# Editing a minibinder against a seabream V-set domain

A phenylalanine sat on one of the target's β-strands, among histidine, tyrosine and other aromatic side chains, with polar loops nearby. This patch of an immunoglobulin V-set domain-containing protein from the gilthead seabream, Sparus aurata, was the site for an 86-residue helical minibinder.

Target sequence: LTALIHELFLPLGVGCEELSPDKNEESSLEDSTVTLSYTYSKQADSNDHFFWYQQYPGKPPEFLLYISGLNVTRPAESLKSDTKFSTKLSEEKRGVILQISSAAVTDSVVYYCAVSDFNSHDTENQIR

Starting binder: SDLIKELLSALKFGAKIASSPELRRAFRRAYREVRANSDEDNAEIIAALAALLSFIREHEEEYPDERFHVAVDILEDLLEQLERSQ

Folding the sequences together gives this model.
């Protein structure tokens, strides 16, 4: 029995001056691997720390994955044995990528990436 | 040397997101110790990281940011790597 393949839509959250989504949403077929990406305003380095979040309607965002400008990755505690989500930097470290394997209807929620940067934009003053 | 870069990166990040002034100072102290000893025997670096991690355990009554757990996990892994390379 071949299951019907549904087209899924995965919105990306708005970014900030330094980090913006490549698209406002991605589309994918059910059971495929979805690639979501943000573009960083500069080449990522050892001071850059990226965090992926997932947000269901009416709920607060939940942390998924971390990646640094040194390609060090760590999942949220609840996902440590989970292979559903992975992250990497693009070539030349100007993009931050989230991959979602075996896309399902429950994955059709908002994703966004945040950056924590000690250099120019993370002074002791609030930046917003 | 790649290990040192990762250590300094994680220590700076931990200091930024630390939930208390005491934790921030501890991360900054460890950062300075690692930077000062980056061209020498790992013994001083290992001692500085062990002291920091011990200090963090003593302040566990707070529920830190999930990002803080990431920083601590990285530091623990790097300490283990340094100890094996002795």
């Amino acid at each position: 029995l071949t299951a019907l393949i549904h087209e899924l839509f995965l919105p990306l959250g708005v970014g900030c001056e330094e980090l913006s989504p490549d698209k406002n949403e991605e589309s994918s077929l059910e059971d495929s691997t979805v690639t979501l990406s943000y573009t960083y305003s500069k080449q990522a380095d050892s001071n850059d720390h990226f965090f992926w979040y997932q947000q269901y309607p009416g709920k607060p965002p939940e942390f998924l994955l971390y990646i640094s400008g040194l390609n060090v990755t760590r999942p949220a505690e609840s996902l440590k044995s989970d292979t559903k989500f992975s992250t990497k930097l693009s070539e030349e470290k100007r993009g931050v990528i989230l991959q979602i394997s075996s896309a399902a209807v429950t994955d059709s929620v908002v994703y966004y990436c945040a950056v924590s940067d000690f250099n120019s934009h993370d002074t002791e003053n609030q930046i917003r | 040397s790649d290990l040192i870069k990762e250590l300094l990166s994680a220590l700076k990040f931990g200091a930024k997101i630390a939930s208390s002034p005491e934790l921030r100072r501890a991360f900054r102290r460890a950062y300075r110790e690692v930077r000062a000893n980056s061209d020498e025997d790992n013994a001083e670096i290992i001692a500085a990281l062990a002291a920091l991690l011990s200090f963090i355990r003593e302040h566990e009554e707070e529920y830190p940011d999930e990002r803080f757990h990431v920083a601590v996990d990285i530091l623990e892994d790097l300490l283990e790597q340094l100890e094996r390379s002795q």

All the structures and binding outcomes here came from prediction, and none was measured. A script chose the substitutions, and each mutant was built on and compared with the best design so far, called the reference. At the outset, the binder met the target through helices 1 and 4.

## F13G

Binder F13, on helix 1, rested against the target's H49 and that strand phenylalanine, F51. With F13G, the binder was predicted to bind far less tightly, and the reference stayed.

The mutant had no reliable docked structure. Glycine removes the whole side chain and favors helices poorly, so it probably cost both nonpolar contact and helix stability.

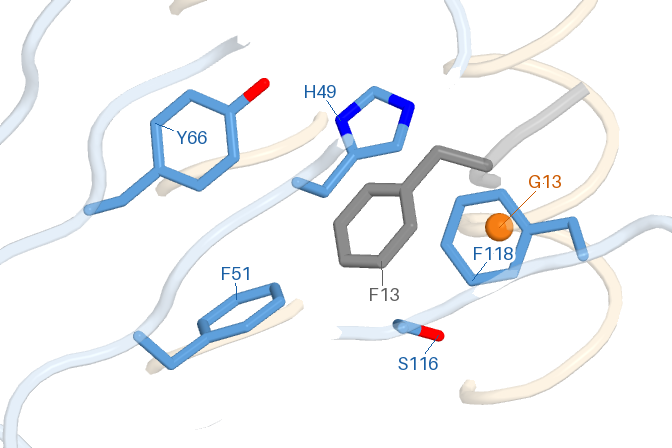
F13G near target H49, F51 and F118, with the old side chain in gray, the new one in orange and target residues in blue. In every panel, a dashed line is a polar contact in that particular model; the discussion ignores those that don't recur across predictions.

## K16I

Binder K16, a turn further along, lay against target F118 and D122, forming a salt bridge with the latter. With K16I in place, the modelled binder engaged the target about as well as the reference, and the substitution was not kept.

Isoleucine retained F118 but lost D122, while binder R28 reached target I127. The salt bridge seemed dispensable, as exposed ones often are because water competes for both charges.

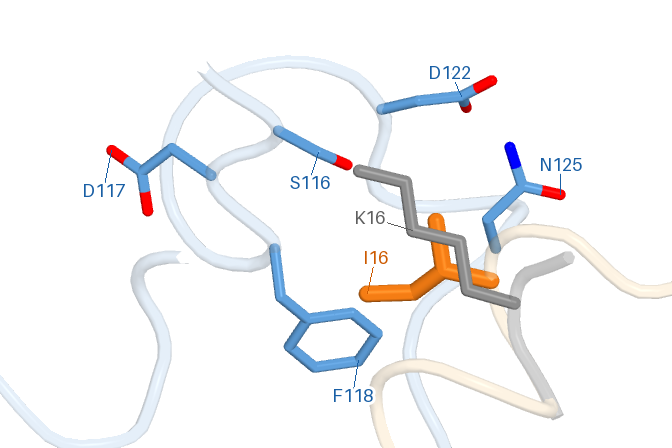
K16I with target residues including F118 and D122.

## F13W

F13W put a larger ring system in place of the phenylalanine that touched target H49 and F51. The predicted change in binding was a large decrease, so F13 stayed.

No trustworthy pose emerged. Tryptophan may have been too bulky, which, taken with the glycine result, suggested a space that needed filling but had limited room.

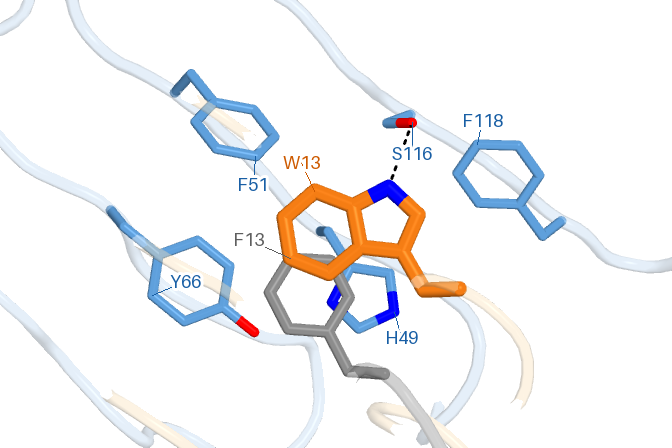
F13W beside target H49, F51 and F118.

## E6A/I74Q

Binder E6 touched target L70 and V72, while binder I74, on helix 4, touched target Y66, V72 and R74. After E6A/I74Q, the complex was predicted to form much less readily, and the pair was dropped.

The mutant could not be placed with confidence. Shortening one side chain and making the other polar plausibly weakened the packing around target V72, though neither substitution was tested alone.

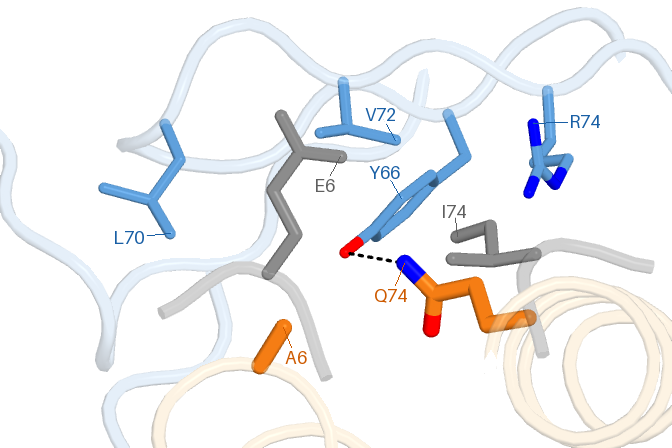
E6A/I74Q with target Y66, L70, V72 and R74.

## S9D/R67E/D77A

Binder S9 hydrogen-bonded to the backbone of target S46, binder R67 leaned on target F51, and binder D77 formed a salt bridge with target R74. S9D/R67E/D77A was computed to be strongly unfavorable and was discarded.

No dependable binding mode remained. The mutant set an acid near a loop backbone, reversed a charge beside an aromatic ring and removed a salt bridge. Any of these could have contributed.

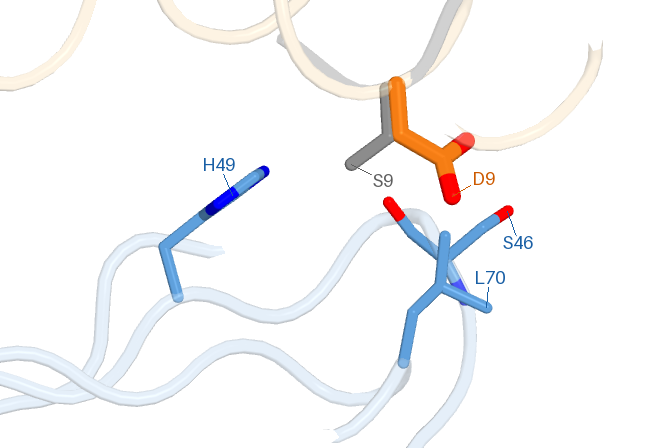
S9D near target S46, H49 and L70, with the mutant laid onto the earlier design's pose.

## E6Y

E6Y replaced the helix 1 glutamate that lay against target L70 and V72. The model suggested that this binder bound better, and it became the reference.

Tyrosine kept those contacts, reached target H49 and S68, and hydrogen-bonded to target Y66. Its ring probably suited the nonpolar surface better than a carboxylate did, with the hydroxyl finding a partner as well.

The surrounding interface shifted too. Binder S9 gained a hydrogen bond to target H49, and binder H69 met target E77. Meanwhile, binder K12 lost its hydrogen bond to target N47, binder F13 left target H49, and binder I74 left target V72.

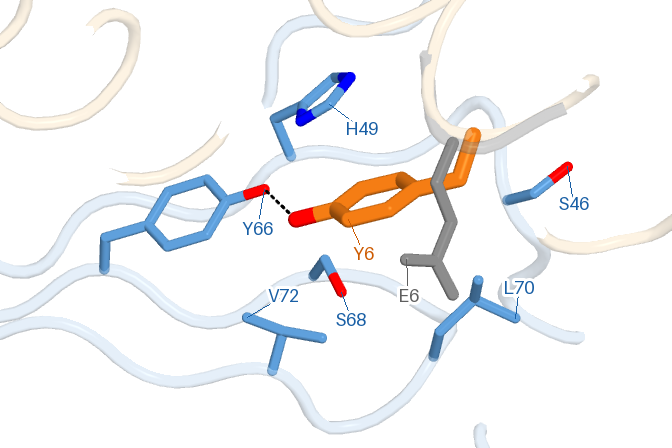
E6Y among target S46, H49, Y66, S68, L70 and V72, with the old binder laid onto the new pose.

## A10L/E66P

Binder A10 only grazed target H49. Binder E66, early in helix 4, touched target F63 and hydrogen-bonded to the backbone of target E77. With A10L/E66P, predicted binding was far tighter, and both substitutions were carried forward.

L10 made only glancing contact with target H49 and Y66, and P66 kept F63 while losing the hydrogen bond. Binder I74 regained contact with target V72 and R74. These modest changes hardly explained so large a gain. Proline may have stiffened the start of the helix, or leucine may have improved local packing, but their effects were not separated.

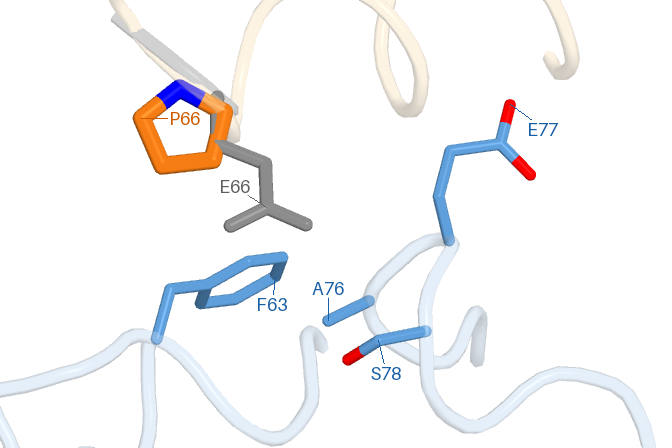
E66P beside target F63, A76, E77 and S78.

## R28M/R67D/D73N

Binder R28, on helix 2, touched target I127, and binder R67 lay against target F51 and F63. Binder D73 paired with target K80 but also sat near the like charge of target E77. With R28M/R67D/D73N in place, the target was engaged far worse in the prediction, and the reference held.

The mutant lacked a credible pose. R67D was one suspect, since aspartate cannot match arginine's reach or its flat, positive end for lying against rings. The other substitutions could also have mattered.

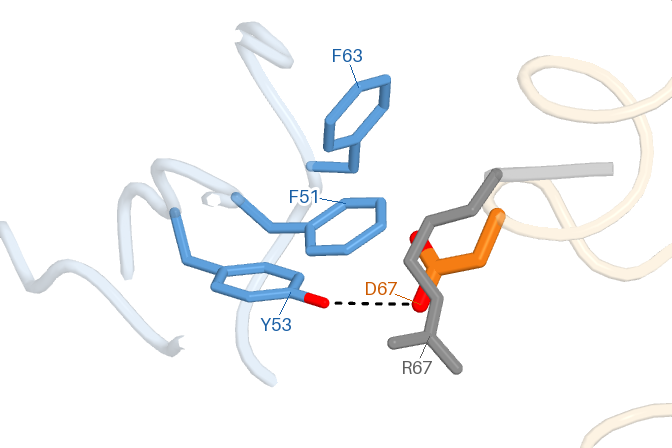
R67D with target F51, Y53 and F63.

## D73E

D73E lengthened the binder acid that paired with target K80 and sat near target E77. Computed binding showed essentially no change, so D73 stayed.

Glutamate added a salt bridge to target R74 and kept the one to K80, but remained close to E77. The longer chain's flexibility may have offset what the added pairing offered.

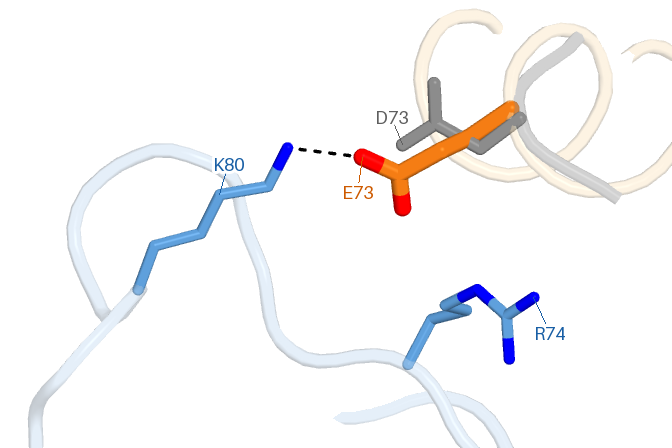
D73E with target R74 and K80.

## Y6E/S9K/R32Y

Binder Y6 now touched target S46, H49, S68, L70 and V72, and hydrogen-bonded to target Y66. Binder S9 hydrogen-bonded to target H49, and binder R32 to the backbone of target R128. With Y6E/S9K/R32Y, the modelled complex formed far less readily, and the mutant was set aside.

No convincing docked arrangement was found. Losing the tyrosine was a likely cause, though lysine might also have crowded the space that serine had occupied.

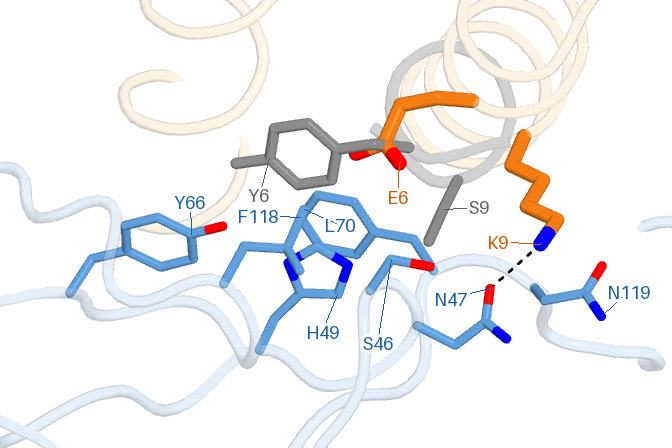
Y6E/S9K near target residues including S46, N47, H49, Y66 and L70.

## Y6E

Y6E alone returned the starting residue to the spot where tyrosine spanned target S46, H49, Y66, S68, L70 and V72. The prediction was strongly unfavorable, and Y6 stayed.

Glutamate held only L70 and V72. Binder S9 regained its hydrogen bond to the target S46 backbone and binder F13 met target H49 again, but binder R67 lost target F63 and binder I74 lost target V72. This substitution was enough by itself for a large predicted loss, supporting the idea that tyrosine anchored this end of helix 1.

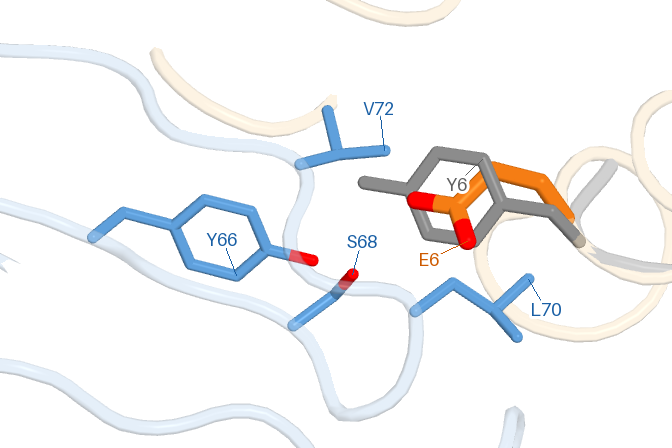
Y6E with target Y66, S68, L70 and V72, with the old binder laid onto the new pose.

## D2E/D73E

Binder D2 touched target L70, while binder D73 still lay by target K80 and E77. With D2E/D73E, the binder was expected to bind about the same, and neither substitution was kept.

E2 merely brushed target S46 and L70, and E73 again bridged target R74 and K80 while staying near E77. Both positions appeared tolerant of a longer acid.

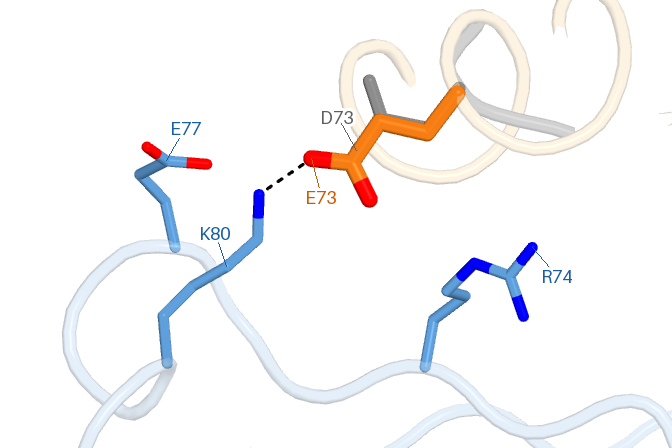
D73E with target R74, E77 and K80.

## K5Q/R67N/V70M

Binder K5 skimmed target S46 and N47, binder R67 lay against target F51 and F63, and binder V70 touched target F63, Y66 and R74. With K5Q/R67N/V70M, the binder appeared in the model to bind far less tightly, and the reference was unchanged.

Q5 settled against S46 and M70 kept valine's partners, but N67 lost F51 and scarcely reached F63. Binder P66 also lost target F63. Binder D73 gained a salt bridge to target R74 and moved clear of target E77, without rescuing the mutant. Thinner coverage of the target's aromatic rings was a plausible cause, although methionine's bulk could have contributed.

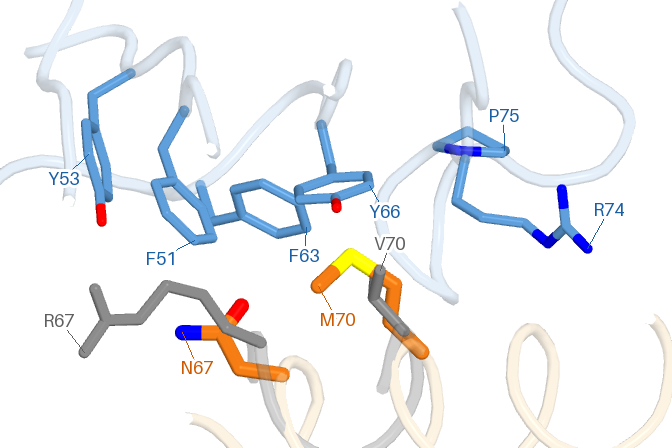
R67N/V70M with target residues including F51, Y53, F63, Y66 and R74.

## F13L/I17L/H69K

Binder F13 now touched target F51 and F118, binder I17 had no consistent target contact, and binder H69 rested on target E77. With F13L/I17L/H69K in place, the predicted engagement was better, and this mutant became the reference.

L13 reached target H49 as well as F51 and F118. L17 still had no consistent contact, and K69 only grazed E77. Binder S9 gained contact with target N47 and a hydrogen bond to the target S46 backbone, while binder K16 hydrogen-bonded to target S116.

Leucine may have filled the space that glycine left empty without tryptophan's bulk, letting helix 1 settle. The credit, however, belonged to the set of substitutions.

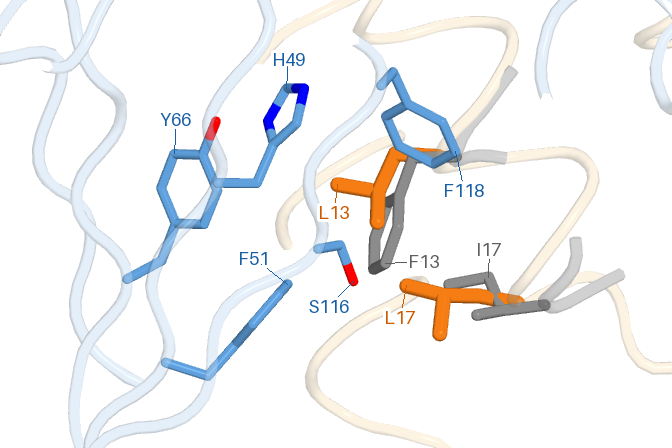
F13L/I17L near target H49, F51, Y66, S116 and F118.

## R28D

Binder R28 lay against target I127 and R128, hydrogen-bonding to the backbone of R128. For R28D, the predicted change in binding was negligible, and arginine stayed.

Aspartate made no lasting contact with the target. That suggested this helix 2 contact contributed little, and that position 28 was an unlikely cause of the loss with R28M/R67D/D73N.

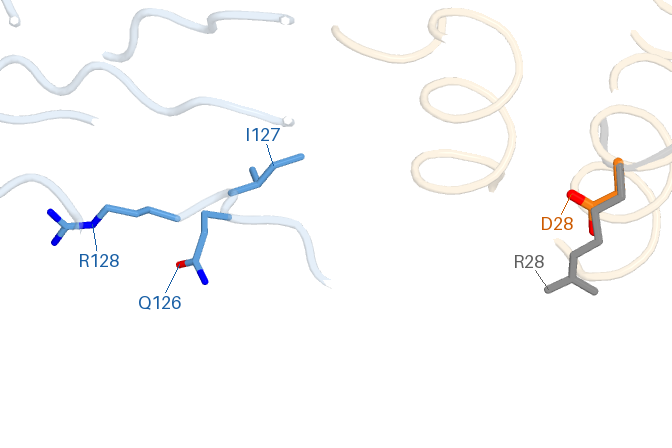
R28D beside target Q126, I127 and R128.

## S9E/K12Y

Binder S9 touched target N47 and hydrogen-bonded to target H49 and the S46 backbone. Binder K12 lay against target F118 and I127. After S9E/K12Y, the complex was computed to form far less readily, and the pair was rejected.

Y12 kept lysine's partners, whereas E9 retained only N47. Binder Y6 also lost target S46, binder K16 its hydrogen bond to target S116, and binder R67 its contact with target Y53. Glutamate may have been too long for serine's hydrogen-bonding niche, although an effect of Y12 could not be excluded.

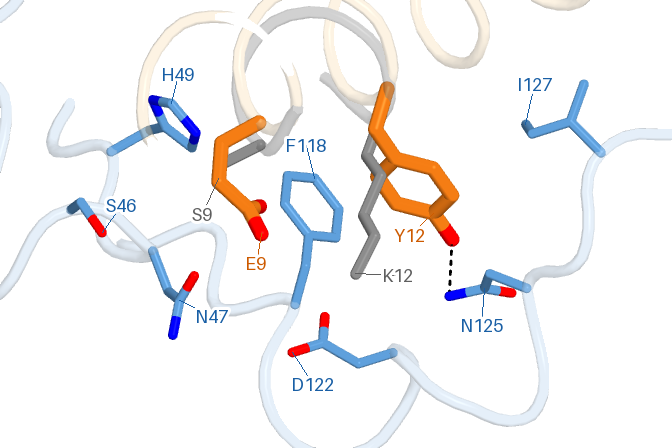
S9E/K12Y with target residues including S46, N47, H49, F118 and I127.

## What this target wants from a binder

The best design carried E6Y/A10L/F13L/I17L/E66P/H69K. It had a confidently modelled interface and was predicted to bind far better than the start.

Final binder: SDLIKYLLSLLKLGAKLASSPELRRAFRRAYREVRANSDEDNAEIIAALAALLSFIREHEEEYPDPRFKVAVDILEDLLEQLERSQ

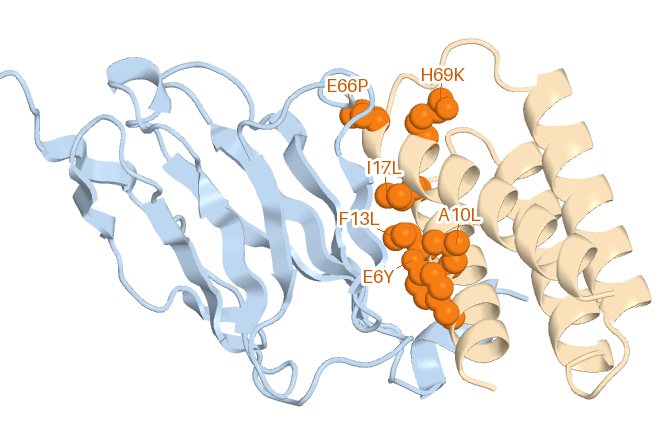
The whole final complex, with the target in pale blue, the binder in pale orange and side chains that differ from the start as orange spheres.

On helix 1, the predictions favored tyrosine at binder position 6, covering target H49, L70 and V72 while hydrogen-bonding to target Y66. Position 13 suited a medium-sized hydrophobic residue, leucine or phenylalanine, against target F51 and F118. Small, polar S9 suited the target's S46 loop and H49, although its replacements were only tested in combination.

On helix 4, the favored design laid R67 across target F51, Y53 and F63. Nonpolar P66, V70 and I74 together covered target F63, Y66, V72 and R74, and binder D77 paired with target R74. Evidence for these positions came from combined mutants, as it did for the favorable pairing of L10 with P66.

The predictions argued against glutamate at binder position 6 and glycine or tryptophan at 13. More tentatively, they disfavored charged residues at 9 and acids or asparagine at 67. Changes to outlying salt bridges and to R28 made little predicted difference, so the models mainly rewarded close-fitting coverage of the target's aromatic patch.